Mutations at the interface between a minibinder and a Vagococcus DUF2922 protein

The binder covers a largely hydrophobic surface of a DUF2922 domain-containing protein from Vagococcus, formed by a helix, neighboring strands and several loops. Aromatic and aliphatic side chains make up much of this patch, with arginines and glutamates alongside them. The starting design, an 88-residue minibinder, meets it mainly through two helices.

Target sequence: MYESISKKLQLIFVNGAGSSNTISPRLFREELTSPEVQSWMDRFCELGLFYSTDKQMPLYTEKKAARIVETKTTEIFNVSKDGDSPELG

Starting binder sequence: DNAFINMAEFYSSAESASDFEAHILLIMLSQAQALYKIDKKQAKKNLKKIKKIAKELLKETKDPKDKKALKKLIRKIQKMIDKIDKEQ

Here is the predicted structure of the unmutated complex.
Amino acid sequence: MYESISKKLQLIFVNGAGSSNTISPRLFREELTSPEVQSWMDRFCELGLFYSTDKQMPLYTEKKAARIVETKTTEIFNVSKDGDSPELG
Amino acid sequence: DNAFINMAEFYSSAESASDFEAHILLIMLSQAQALYKIDKKQAKKNLKKIKKIAKELLKETKDPKDKKALKKLIRKIQKMIDKIDKEQ
């Protein structure tokens, strides 16, 4: 049995249409504090960037949330990795 | 063939490239480059703000390798600003 854990940081913003746009930095430290993250998200919004084919809708108008998503995978078996597994016969 | 900042090159140069701040800065620059194709005046404004943020990050950066990478990045941002000024 194999077990793995992965962590992803999600920075969630509101766009001009009221929907969510998410940025997931590949690299981050776990001791990030709420004030640090909020400050950088506010700076991102203040740039006023348009990232839409319409050019008229802002993609990052306000910060909405930031979270670390942890995914735990418990692999019961995997034929490709269990090549040395016992076989019948 | 243009003044676009090479993201992979910057990442390879920073030893503590696990830092959240460096990745956010690179995302900001990528968007400023995309904006340059649409609105050079606004891209210049954004590049100036990003340059200020990068200088603030440089003041807090202790690792010599990361400092060197940030100084290179700041120079490239300035070159992009200068390029826009010459085109206008």

All complexes described here are computer models, and the binding outcomes drawn from them are predicted, not measured. Each variant is built on and compared with the current lead, which is initially the starting design.

When binder phenylalanine 20 is mutated to aspartate, the predicted complex is weaker. From the first helix, Phe20 nestles among target Leu9, Pro25, Phe28, Leu32 and Trp40. The aspartate variant cannot be placed reliably on the target, plausibly because a small, charged group suits this hydrophobic pocket poorly. Phe20 is retained.

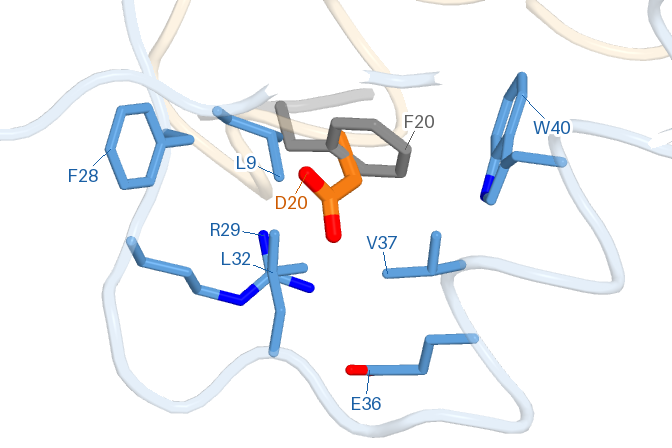
Phenylalanine 20 to aspartate, overlaid on the earlier pose near target Leu9, Phe28, Leu32 and Trp40, with the old side chain gray, the new one orange and target residues blue. Here and below, any dashes link polar atoms that lie close in one sampled model; some don't hold up in repeat predictions, and the text doesn't count them.

Versus the current lead, the asparagine 46 to glutamine variant is predicted to bind about equally well. Both amides reach from the second helix to target Leu49, and the longer glutamine adds a hydrogen bond to the backbone of target Gly48. That bond brings no evident benefit, and the mutation is set aside.

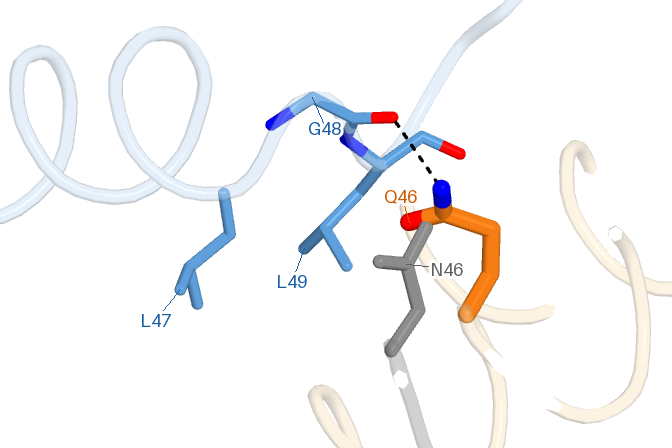
Asparagine 46 to glutamine, beside target Leu47, Gly48 and Leu49.

Mutating asparagine 46 to alanine makes predicted binding stronger. Alanine still touches target Leu49, while binder Ile24 gains contact with target Phe44 and binder Leu35 with target Leu49. A small residue that favors helices may let the neighboring hydrophobic side chains settle closer. This variant becomes the current lead.

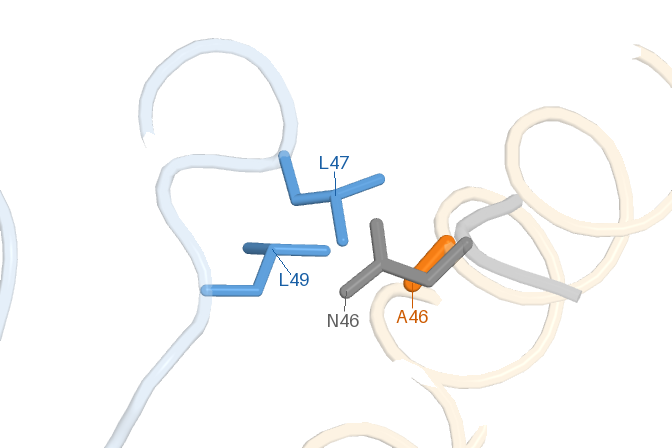
Asparagine 46 to alanine, beside target Leu47 and Leu49.

When histidine 23 to aspartate is introduced in the first helix, the modeled complex is much tighter. Histidine lies against target Pro25 and Arg26 and hydrogen bonds to the Arg26 backbone. Aspartate keeps these contacts and also bonds to the backbone of target Leu27, suggesting that a carboxylate fits the amide groups of this loop. Elsewhere, binder Gln31 trades target Phe50 for a hydrogen bond to target Tyr60, binder Leu35 picks up Phe50, and binder Ala46 leaves target Leu49. Asp23 is carried forward.

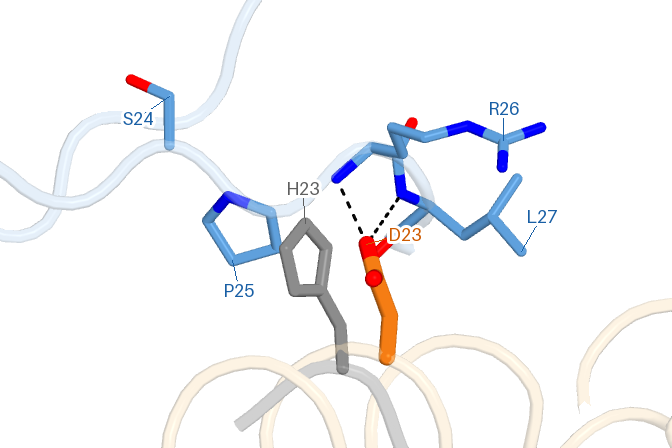
Histidine 23 to aspartate, with target Ser24, Pro25, Arg26 and Leu27.

A variant combining alanine 17 to isoleucine, leucine 35 to isoleucine and isoleucine 38 to phenylalanine is expected to bind about as well as the current lead. Binder loop position 17 loses a marginal contact with target Arg29. In the first helix, position 35 keeps target Phe50 but loses Leu49, and position 38 keeps target Ser52 but loses Thr53. Binder Asp39 gains target Lys55. The individual effects cannot be separated, and none of the mutations is kept.

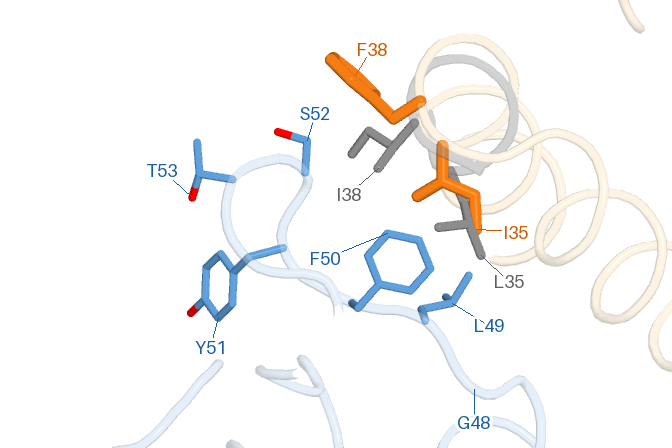
Isoleucine 38 to phenylalanine and leucine 35 to isoleucine, near target Leu49, Phe50, Ser52 and Thr53.

Changing isoleucine 53 to leucine leaves predicted binding essentially unchanged. Either isomer extends from the second helix onto target Trp40 and Arg43, so the position of the branch seems to matter little. The current lead stands.

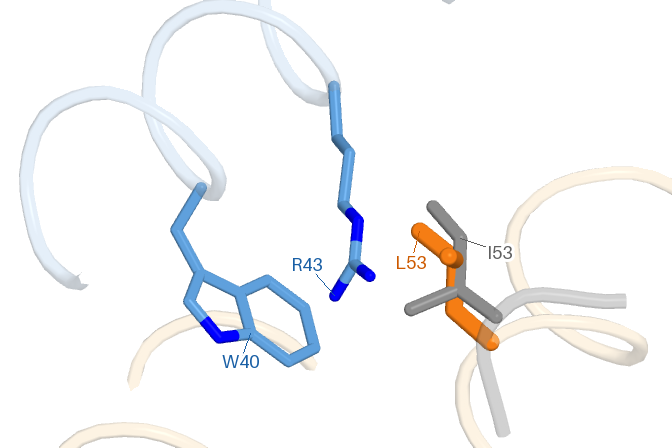
Isoleucine 53 to leucine, with target Trp40 and Arg43.

With isoleucine 38 mutated to arginine, the predicted complex is much weaker. Isoleucine rests on target Ser52 and Thr53, whereas arginine only grazes Thr53. Binder Ile24 and Ile27 lose target Phe44 and Ile23, respectively, and the hydrogen bond to target Tyr60 disappears. New contacts with target Leu49 and Phe50 apparently fail to offset this loosening along the first helix. The mutation is dropped.

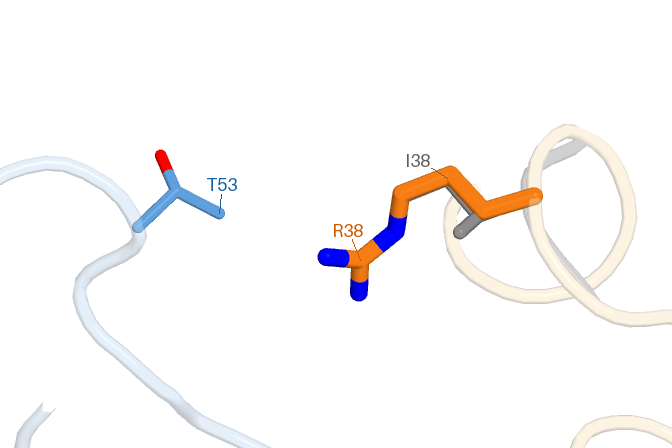
Isoleucine 38 to arginine near target Thr53, with the earlier binder overlaid on the new pose.

The variant carrying isoleucine 24 to methionine, glutamine 42 to lysine and isoleucine 53 to phenylalanine is predicted to be a stronger binder than the current lead. In the first helix, Met24 keeps target Trp40 and Phe44 and also reaches Leu11. In the second, Lys42 meets target Phe50 as glutamine does, and Phe53 adds target Glu46 to Trp40 and Arg43. Binder Asp19 gains target Phe28 and a salt bridge to Arg29, and binder Phe20 gains target Val37. Fuller packing by the longer methionine and broader phenylalanine may explain the improvement, although no single mutation can be credited. All three enter the current lead.

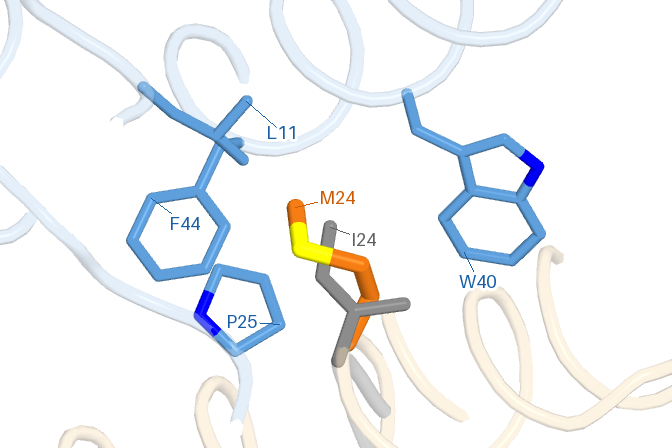
Isoleucine 24 to methionine, among target Leu11, Pro25, Trp40 and Phe44.

Mutating glutamate 56 to tryptophan makes computed binding much weaker. Glu56, on the second helix, forms a salt bridge with target Arg43. Tryptophan lies against target Trp40 and Arg43 but cannot pair with the charge. The binder shifts, gaining contacts with target Leu49 and Phe50 while losing target Val37 and hydrogen bonds to Leu27 and Arg29. Both the lost charge and the added bulk may contribute, and Glu56 stays.

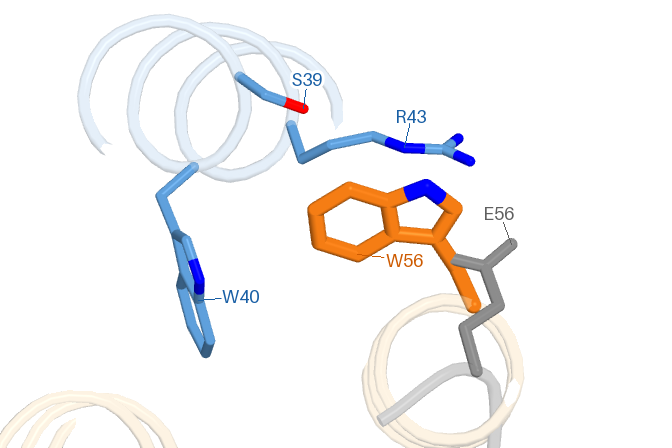
Glutamate 56 to tryptophan, with target Ser39, Trp40 and Arg43.

When serine 30 to alanine is introduced, predicted affinity is about the same. Neither side chain at this first-helix position engages the target consistently, so the hydroxyl appears dispensable. The current lead is unchanged.

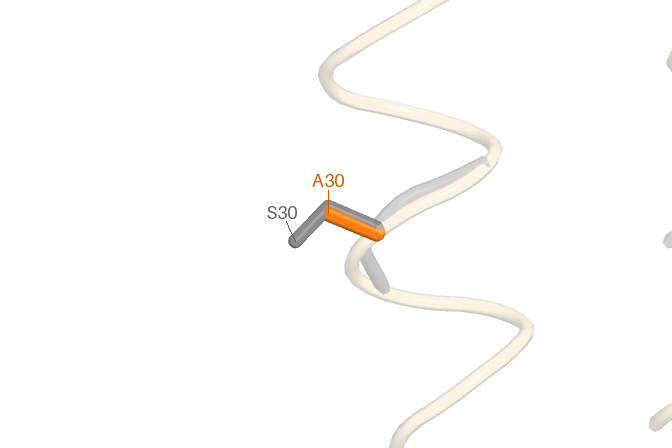
Serine 30 to alanine, with no target residue near enough to be drawn.

Against the current lead, the glutamine 31 to glycine variant is modeled as a comparable binder. From the first helix, Gln31 contacts target Phe44, Leu49 and Tyr60 and hydrogen bonds to the tyrosine, while glycine only brushes target Leu49 and Phe50. Binder Ile38 and Lys42 also lose their contacts, though binder Phe53 gains target Leu47. The contacts do not explain why these losses cost so little. Gln31 is retained.

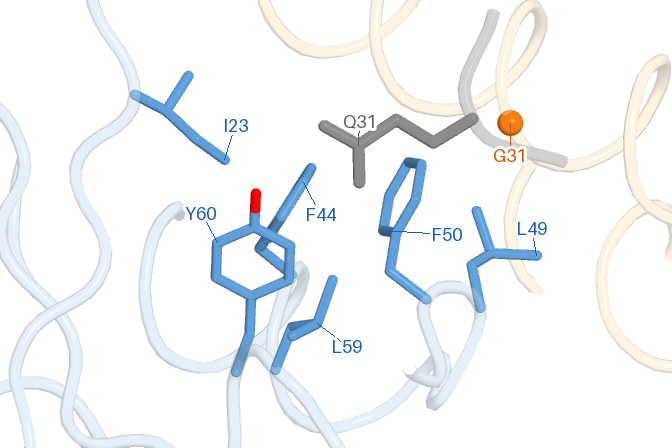
Glutamine 31 to glycine, near target Phe44, Leu49, Phe50 and Tyr60.

Changing leucine 25 to isoleucine makes no clear difference to predicted binding. Both side chains give the first helix a hydrophobic contact with target Trp40. Binder Asp23 loses its packing against target Arg26, as does binder Phe53 against target Glu46, without evident penalty. The mutation is not adopted.

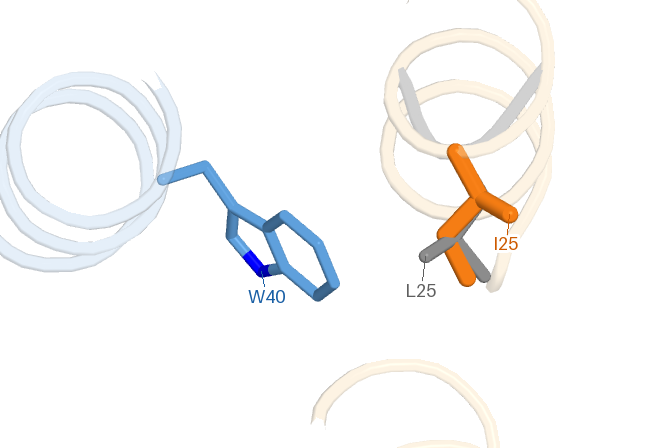
Leucine 25 to isoleucine, beside target Trp40.

With tyrosine 11 mutated to tryptophan, the modeled complex is about as tight as before. Tyr11 reaches from a binder loop to target Leu27, whereas tryptophan finds no lasting partner, which suggests that this contact contributes little. Tyr11 remains.

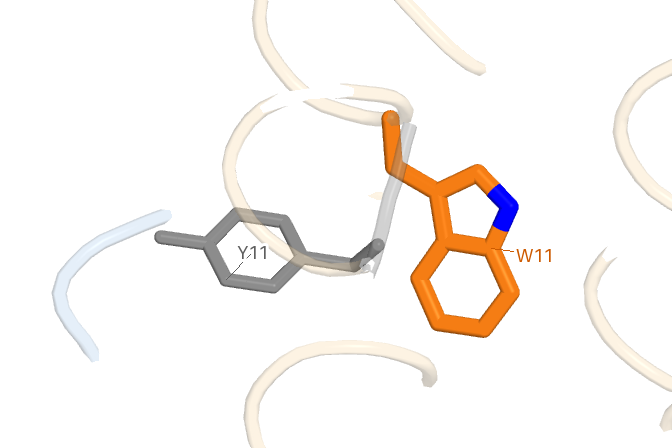
Tyrosine 11 to tryptophan, with the earlier binder overlaid on the new pose and no target residue close enough to show.

Relative to the current lead, the alanine 32 to isoleucine variant has similar predicted affinity. Ala32, in the first helix, makes no stable target contact, and the larger isoleucine only skims target Leu49. Some contacts with target Leu27, Arg29 and Val37 lapse elsewhere, and the variant is set aside.

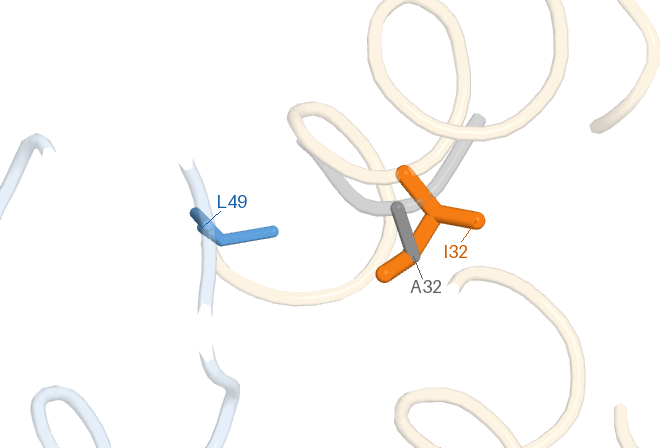
Alanine 32 to isoleucine, beside target Leu49.

Together, alanine 22 to glycine, aspartate 23 to alanine and isoleucine 38 to arginine leave predicted binding about the same. All lie in the first helix, where position 22 has no steady partner either way. Ala23 keeps only target Pro25 and loses the backbone hydrogen bonds, while Arg38 now bonds to the backbone of target Phe50 and rests on Thr53. Other binder residues gain packing with target Ile23, Leu27 and Arg29, but hydrogen bonds to Arg29 and Tyr60 are lost. Given the earlier single mutations at 23 and 38, this result suggests compensation or a dependence on the surrounding sequence. The current lead stands.

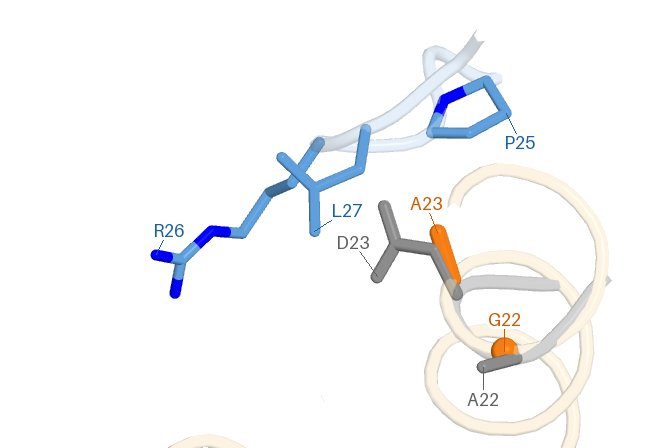
Aspartate 23 to alanine and alanine 22 to glycine, with target Pro25, Arg26 and Leu27.

When leucine 25 is mutated to alanine, the predicted complex is much weaker. Leu25 leans on target Trp40, and the alanine variant yields no dependable binding geometry. Since isoleucine is tolerated here, the position probably needs hydrophobic bulk more than an exact shape. Leu25 is kept.

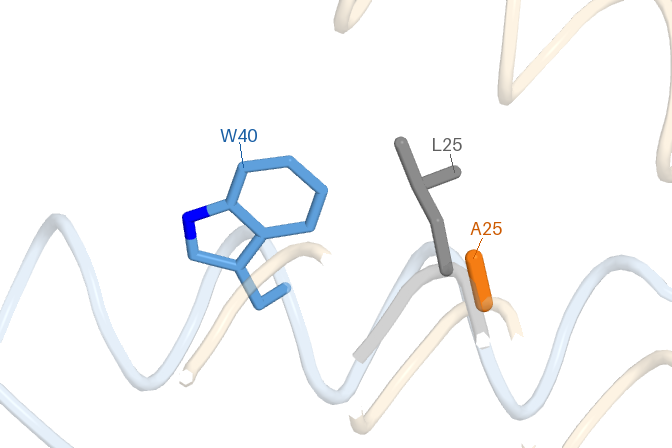
Leucine 25 to alanine, beside target Trp40.

The best design overall carries histidine 23 to aspartate, isoleucine 24 to methionine, glutamine 42 to lysine, asparagine 46 to alanine and isoleucine 53 to phenylalanine. Its interface is modeled with confidence, and it is predicted to bind far more strongly than the starting design.

Final binder sequence: DNAFINMAEFYSSAESASDFEADMLLIMLSQAQALYKIDKKKAKKALKKIKKFAKELLKETKDPKDKKALKKLIRKIQKMIDKIDKEQ

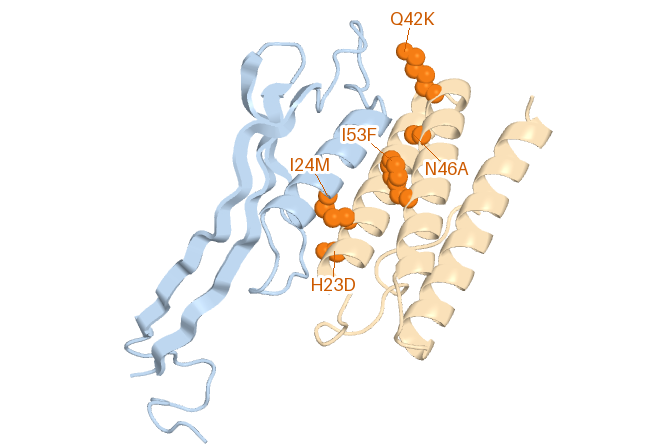
The whole final complex, with the target pale blue, the binder pale orange and side chains that differ from the start as orange spheres.

The predictions favor a binder that covers target Trp40, Phe44 and their neighbors with substantial hydrophobic side chains: phenylalanine at binder position 20 and leucine or isoleucine at 25, accompanied by the untested Ile27 and Met28. Binder Met24 and Phe53 extend this packing, though their benefit is seen only jointly with Lys42, and alanine is preferred to an amide at 46. Around this core, the models favor aspartate at 23, facing the backbone of target Arg26 and Leu27, and glutamate at 56, paired with target Arg43. Binder positions 11, 30, 31 and 32 tolerate the substitutions tried. The changes to avoid are aspartate at 20, alanine at 25, tryptophan at 56 and, at least as a lone mutation, arginine at 38.